# Side-chain swaps in an antibody Fv against a Nocardia beta-sandwich protein

The target was the LtfC/p132/Gp6 beta-sandwich domain-containing protein from Nocardia.

Target sequence: MAESCCTPLVTGSGNAPGELRVNVVCGDPINLSFRRCGGWPGDTTATLRLAHPWDWSATIAGTIVGEYLTFHIPPDDARQIPRDAVASIHLEHPGVDPYTWLSGRVHHRGGCC

Starting heavy (HC) and light (LC) chains, each numbered sequentially: VH: QVQLVQSGAEVKKPGASVKVSCKASGYNFLDHDIEWVRQAPRQGLEWMGEIILYKDSTRLNQKFKDRVTMTRDTSTSTVYMELSSLRSEDTAVYYCARGEIYYPMDYWGQGTLVTVSS VL: DIVMTQTPLSLSVTPGQPASISCRSSQSVLFLDFLNLLYWYLHKPGQPPQLLIYEASNRFSGVPDRFSGSGSGTDFTLKISRVEAEDVGVYYCMQSLQPPPTFGGGTKVEIK

Co-folded model of the target and the binder:
Amino acid sequence: MAESCCTPLVTGSGNAPGELRVNVVCGDPINLSFRRCGGWPGDTTATLRLAHPWDWSATIAGTIVGEYLTFHIPPDDARQIPRDAVASIHLEHPGVDPYTWLSGRVHHRGGCC
Amino acid sequence: QVQLVQSGAEVKKPGASVKVSCKASGYNFLDHDIEWVRQAPRQGLEWMGEIILYKDSTRLNQKFKDRVTMTRDTSTSTVYMELSSLRSEDTAVYYCARGEIYYPMDYWGQGTLVTVSS
Amino acid sequence: DIVMTQTPLSLSVTPGQPASISCRSSQSVLFLDFLNLLYWYLHKPGQPPQLLIYEASNRFSGVPDRFSGSGSGTDFTLKISRVEAEDVGVYYCMQSLQPPPTFGGGTKVEIK
Repeated sequence: MAESCCTPLVTGSGNAPGELRVNVVCGDPINLSFRRCGGWPGDTTATLRLAHPWDWSATIAGTIVGEYLTFHIPPDDARQIPRDAVASIHLEHPGVDPYTWLSGRVHHRGGCC
Repeated sequence: QVQLVQSGAEVKKPGASVKVSCKASGYNFLDHDIEWVRQAPRQGLEWMGEIILYKDSTRLNQKFKDRVTMTRDTSTSTVYMELSSLRSEDTAVYYCARGEIYYPMDYWGQGTLVTVSS
Repeated sequence: DIVMTQTPLSLSVTPGQPASISCRSSQSVLFLDFLNLLYWYLHKPGQPPQLLIYEASNRFSGVPDRFSGSGSGTDFTLKISRVEAEDVGVYYCMQSLQPPPTFGGGTKVEIK
């Protein structure tokens, strides 16, 4: 059963980021998947940044295979993410200034970690 | 409906300790942090630290880290802040406040006056 | 520590008139180039402090729409479009970008 693959890609500086939600479920890894119809621009790099202003940050490189951009965070790393962390995905293409594509918050579900 | 109720006023001598309680109600106790702020007479508000309830860990203002202990009792939904080696400069109203992802210190307790005098 | 400077120190306002309070930080409180970690509190006489505005411009639950926050980086403003008797108290800005979180010195608002 195929699903919509037409997630719009908004490019360029000056545009507001789209909404990102990262759910942390105690004991689970985090897997984010984004599909772009027709594939991603050549030589695109993507970075997921998770940060708390006072004491914590992590940067996860995205993997592009075909039309899919994915991020993976193992369970042991996922449980270290503070409840009040800010999340953002940054894209970089050759010849284009890097920009924030999506931003939002981390949400803890299940209550245990 | 969120409510933080603090223990009553205290008078202490220099060198003593004080333990102020903060009882939370109206929400799931472990879902939020508790922060402590004080206000000395004619002074600004000063953050003392926080207890991160879901982890039972603390972040303390370096100014106080050797003198402040924060603990919790989940069975009574109560947080305690203990300040030791009291000095006259520690005379202040001490507040607890609830923390949240987007709104640190969204609900505050009524305050507890601690007076340190010889 | 980030120093927060409020002006004016006090403000005497005729009921129904607007009021404006300035808060300046000694360095930017902008997190990740998009999020201003700047908050406004009101301490009314005889009550606990209450949150009014979070992240520079968002009204907290139950706060009347006559309160609005604006600004970015180092310069922030709280506006009250029509001051009412219940708005009397001391207003504080606070930053949470860097520990320790720090407060402005306060602005006392009273009715003439």

All structures and binding effects described here were computed, not measured in a laboratory.

## Candidate 1

Engineered into the starting design, HC R59F and LC P99L tightened predicted binding. HC R59 had rested against target W54 and formed a salt bridge with target D55. Phenylalanine gave up the charge pair but packed against both, plus target H52. LC L99 stayed on target W54, and LC D33 gained a salt bridge to target R49. Better nonpolar packing may explain the gain, though neither swap was tested alone. Both were kept.

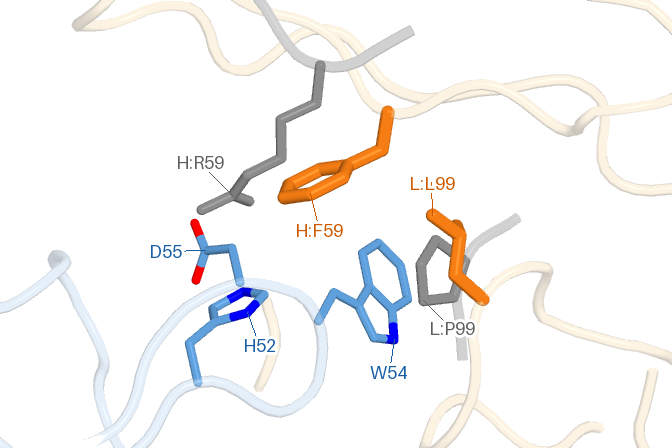
HC R59F and LC P99L by target H52, W54 and D55, with old side chains gray, new ones orange and target residues blue. Throughout, dashed lines are the polar contacts of just the one model drawn; a bond that most other predictions lack is treated as absent in the text.

## Candidate 2

When HC L30R, HC Y54W, HC I101L and LC F31Y went into the best design so far, predicted affinity fell. HC W54 spread across target I81 through R83, HC L101 added a backbone hydrogen bond to target D84, and HC R30 stayed peripheral. LC Y31 traded packing on target H52 for a hydrogen bond to its backbone, while LC D33 lost its bridge to target R49. Those light-chain losses may have outweighed the gains, and the swaps were dropped.

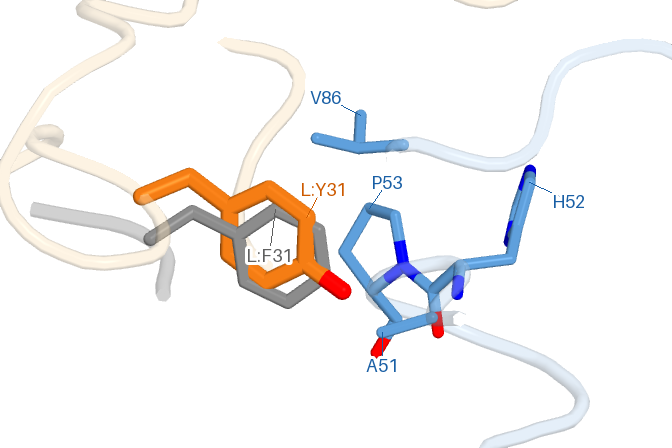
LC F31Y among target A51, H52, P53 and V86.

## Candidate 3

Predicted affinity after HC F59G and HC I101F was sharply reduced. The binder could not be placed reliably, so its new contacts were unknown. Glycine removed the ring that had covered target H52, W54 and D55, and phenylalanine may have crowded target D84. Neither was kept.

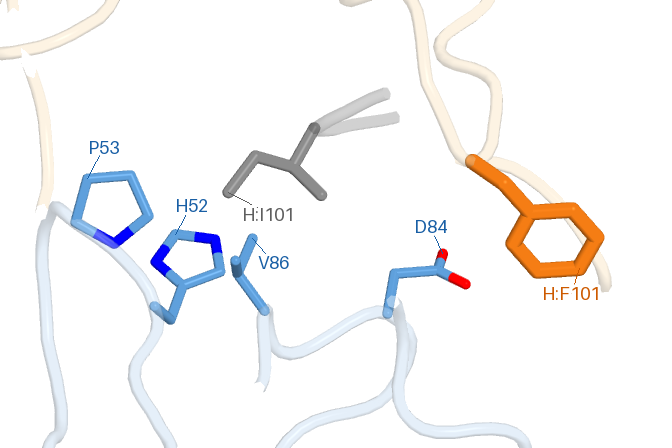
HC I101F, overlaid on the earlier pose, near target H52, P53, D84 and V86.

## Candidate 4

Giving the binder HC H32Y and HC Y102R produced essentially no change in modelled binding. HC position 32 made no lasting contact either way. HC R102 lay against target R105 as tyrosine had, and the contacts did not explain why the like charges were tolerated. The swaps were set aside.

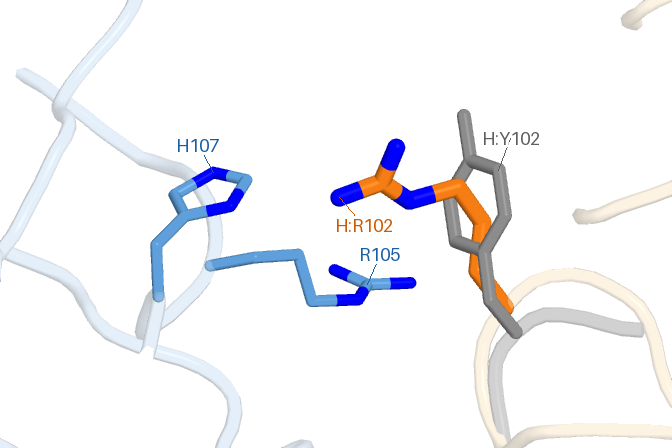
HC Y102R beside target R105 and H107.

## Candidate 5

Predicted binding under HC I101N and LC F34S was preserved. In a shifted pose, HC N101 hydrogen-bonded with target D84, V106 and H107. LC S34 lost the old ring's packing on target V86, S88 and S103, and the bridge to target R49 broke. The new polar contacts may have offset those losses. Neither swap was adopted.

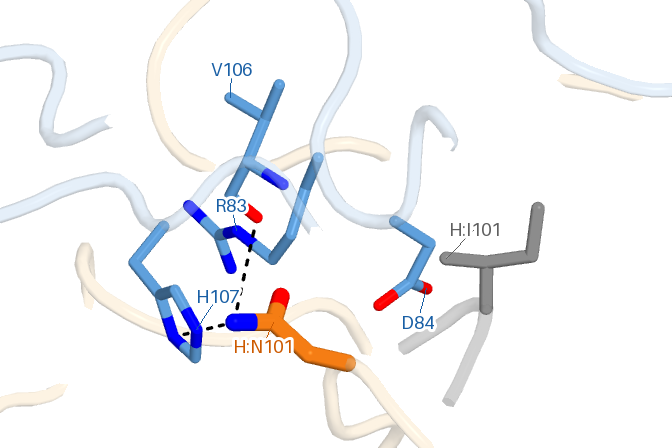
HC I101N near target R83, D84, V106 and H107, with the old binder overlaid on the new pose.

## Candidate 6

Engineered into the best design so far, HC Y102E tightened predicted binding and was kept. Glutamate sat against target R105 just as tyrosine had, without forming a salt bridge. A negative charge near that arginine plausibly helped, although the tolerance of HC R102 in candidate 4 suggested charge was not the whole story.

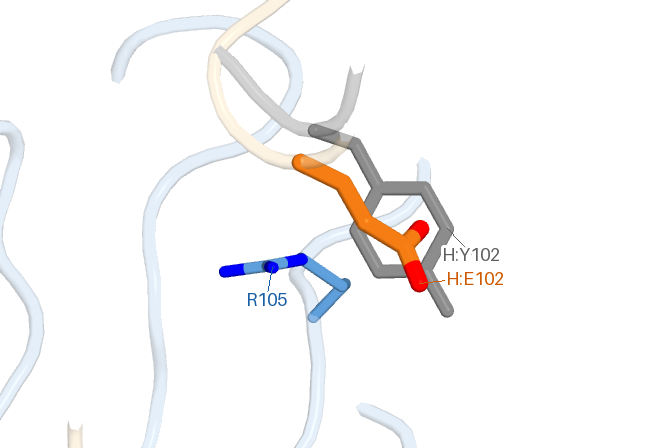
HC Y102E next to target R105.

## Candidate 7

When HC F59R and LC S96A went in, predicted affinity held. The restored arginine kept target W54 but lost target H52 and D55, while HC E50 gained contact with the same tryptophan. LC A96 retained the backbone hydrogen bond to target W54. Phenylalanine therefore seemed dispensable here, but the best design so far stood.

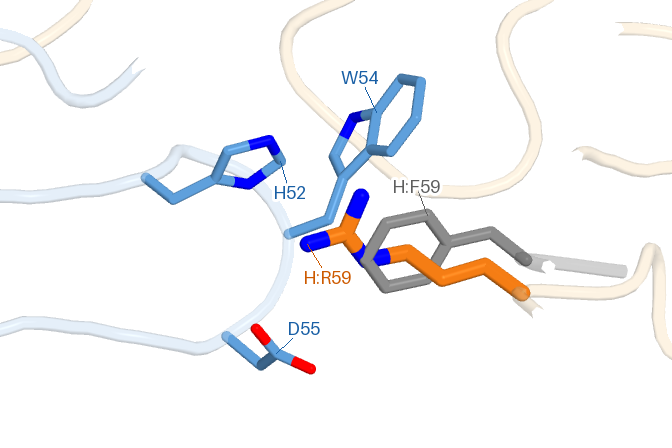
HC F59R by target H52, W54 and D55.

## Candidate 8

After HC E50S, LC F31Y, LC E55Q and LC L99S, expected affinity was greatly reduced, and no trustworthy complex emerged. The swaps removed the charge paired with target R105, shortened side chains near target W54 and added a hydroxyl to the ring on target P53. Any of these could have hurt, and all were discarded.

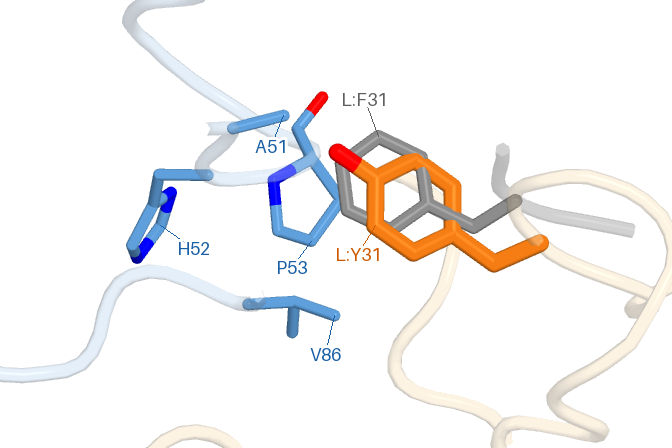
LC F31Y with target A51, H52, P53 and V86.

## Candidate 9

Giving the binder LC S96G alone left predicted binding about the same. Glycine made the same hydrogen bond to target W54, which ran through the binder's backbone and needed no serine hydroxyl. The best design so far stayed as it was.

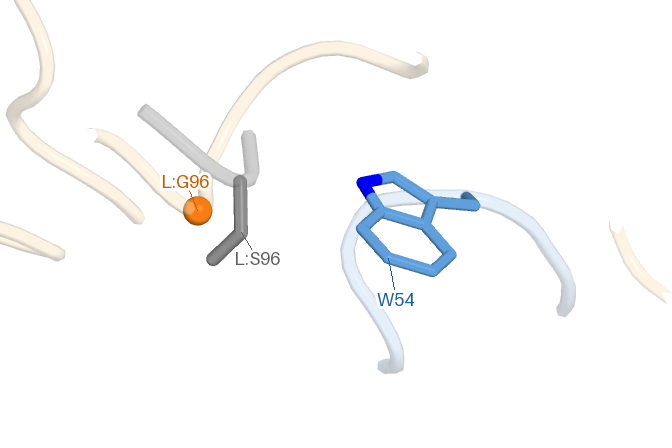
LC S96G beside target W54.

## Candidate 10

Modelled binding under HC F59I, LC L32T, LC E55T and LC S96R was impaired. LC T32 gave up leucine's packing on target R49, A51 and V86, LC T55 lost the bridge to target R105, and HC I59 kept only target W54. LC R96 added packing on that tryptophan, and the shifted pose brought new bonds to target R83, apparently too little to compensate. The set was rejected.

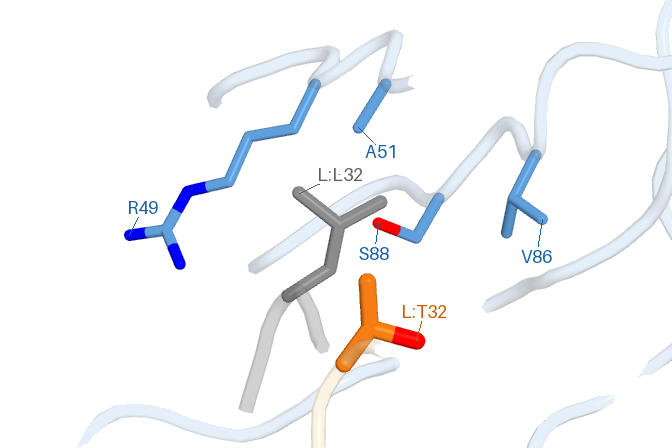
LC L32T near target R49, A51, V86 and S88.

## Candidate 11

Built into the best design so far, LC D33Y and LC L99W greatly loosened predicted binding and were dropped. There was no dependable pose to inspect. Tyrosine could not replace aspartate's salt bridge to target R49, and tryptophan may have been too bulky for leucine's spot against target W54.

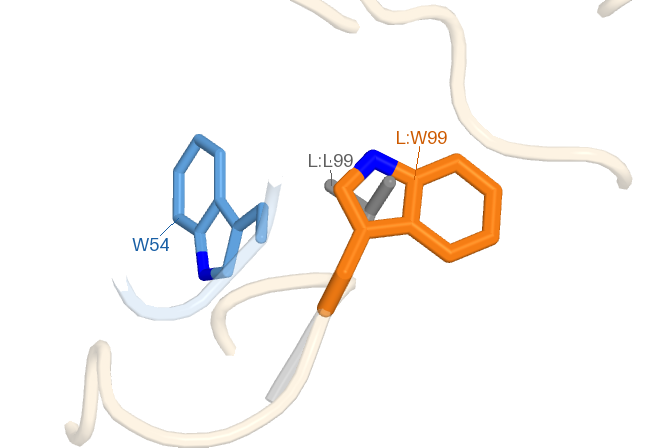
LC L99W, overlaid on the earlier pose, beside target W54.

## Candidate 12

When LC F31Y and LC D33S went in, computed affinity fell. LC Y31 no longer packed against target H52, LC S33 let go of target R49, and LC L32 slipped off target A51. Candidate 2 had lost the same contacts, suggesting this patch mattered, though neither swap could be singled out. Both were discarded.

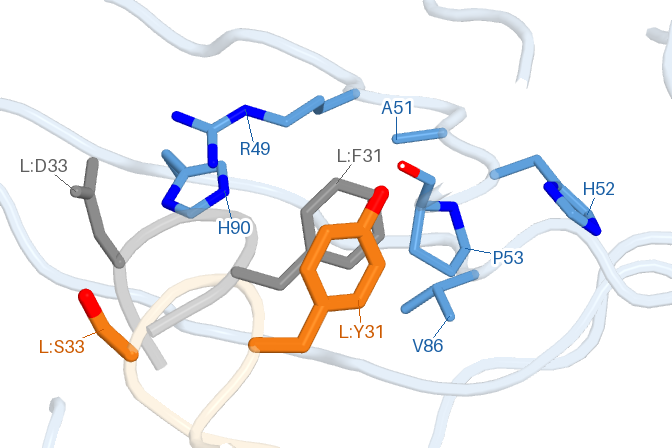
LC F31Y and LC D33S near target R49, A51, H52, P53 and V86.

## Candidate 13

Predicted affinity after HC I101E, LC F31V, LC F34Q and LC S96F was far lower, with no credible placement of the binder. HC E101 may have repelled target D84, while LC V31 and LC Q34 removed the aromatic rings around target V86. Nothing was carried forward.

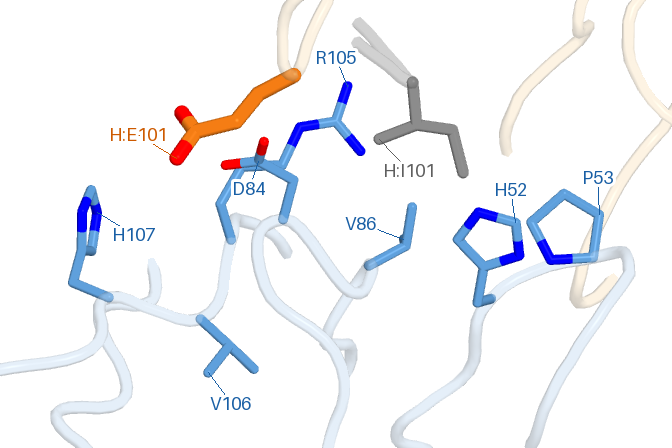
HC I101E, overlaid on the earlier pose, near target H52, P53, D84, V86 and R105.

## Candidate 14

Giving the binder HC I101L and LC F34W improved predicted binding, and both were kept. LC W34 retained phenylalanine's contacts with target V86, S88, T100 and S103, reached target G104 and hydrogen-bonded to target S88. HC L101 left target H52 but gained a backbone hydrogen bond to target D84, and HC E102 now formed a salt bridge with target R105. A broad ring with a hydrogen-bond donor plausibly suited these small strand residues, though either swap could have contributed.

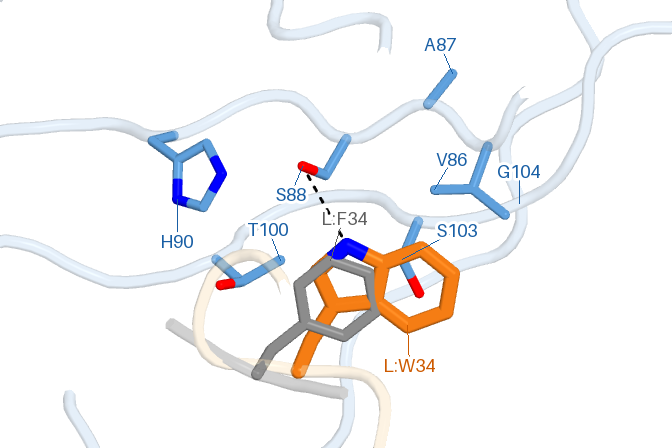
LC F34W by target V86, S88, T100, S103 and G104.

## Candidate 15

Predicted binding under HC D33N, HC I52V, HC E100T and LC S96G was improved, and all were kept. HC N33 and HC T100 removed negative charges near target D84, which may have eased repulsion. HC Y54 gained a hydrogen bond to the backbone of target R83. HC V52 made no steady contact, and LC G96 lost its hydrogen bond to target W54. No single swap could be credited.

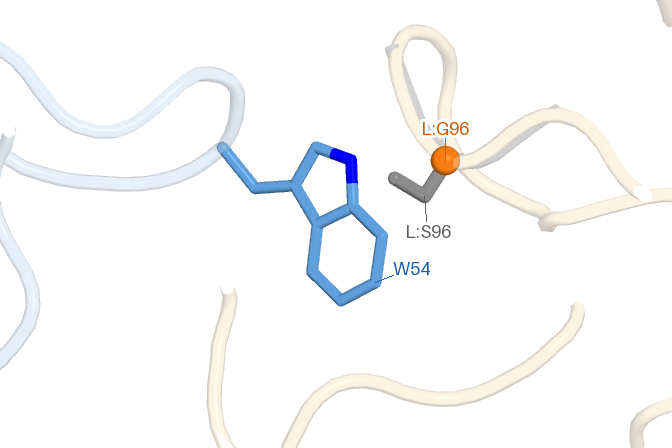
LC S96G next to target W54.

## What the predictions favored

Candidate 15 was the best overall, with far better predicted binding than the start. It carried HC D33N, I52V, R59F, E100T, I101L and Y102E, plus LC F34W, S96G and P99L.

Final sequence: VH: QVQLVQSGAEVKKPGASVKVSCKASGYNFLDHNIEWVRQAPRQGLEWMGEIVLYKDSTFLNQKFKDRVTMTRDTSTSTVYMELSSLRSEDTAVYYCARGTLEYPMDYWGQGTLVTVSS VL: DIVMTQTPLSLSVTPGQPASISCRSSQSVLFLDWLNLLYWYLHKPGQPPQLLIYEASNRFSGVPDRFSGSGSGTDFTLKISRVEAEDVGVYYCMQGLQLPPTFGGGTKVEIK

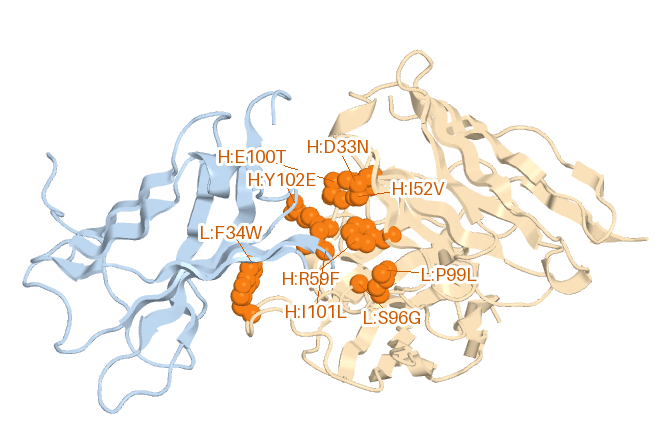
The final complex, with the target pale blue, the binder pale orange and side chains changed from the start as orange spheres.

The predictions favored nonpolar side chains around target W54, supplied by HC W47, HC F59, LC L99 and LC P101. They also favored LC F31 and LC L32 over target A51 and its neighbors, a large aromatic at LC 34 across the strands, and leucine at HC 101 against target P53 and D84.

Around that core, the preferred pattern was complementary charge: LC D33 facing target R49, LC E55 and HC E102 facing target R105, and neutral residues near target D84. LC 96 tolerated serine, alanine or glycine.

The changes to avoid were all judged in combinations, so their individual costs remained uncertain. Predicted binding fell whenever a candidate replaced LC F31, LC L32, LC D33 or LC E55. It also fell with glycine or isoleucine at HC 59, phenylalanine or glutamate at HC 101, and serine or tryptophan at LC 99.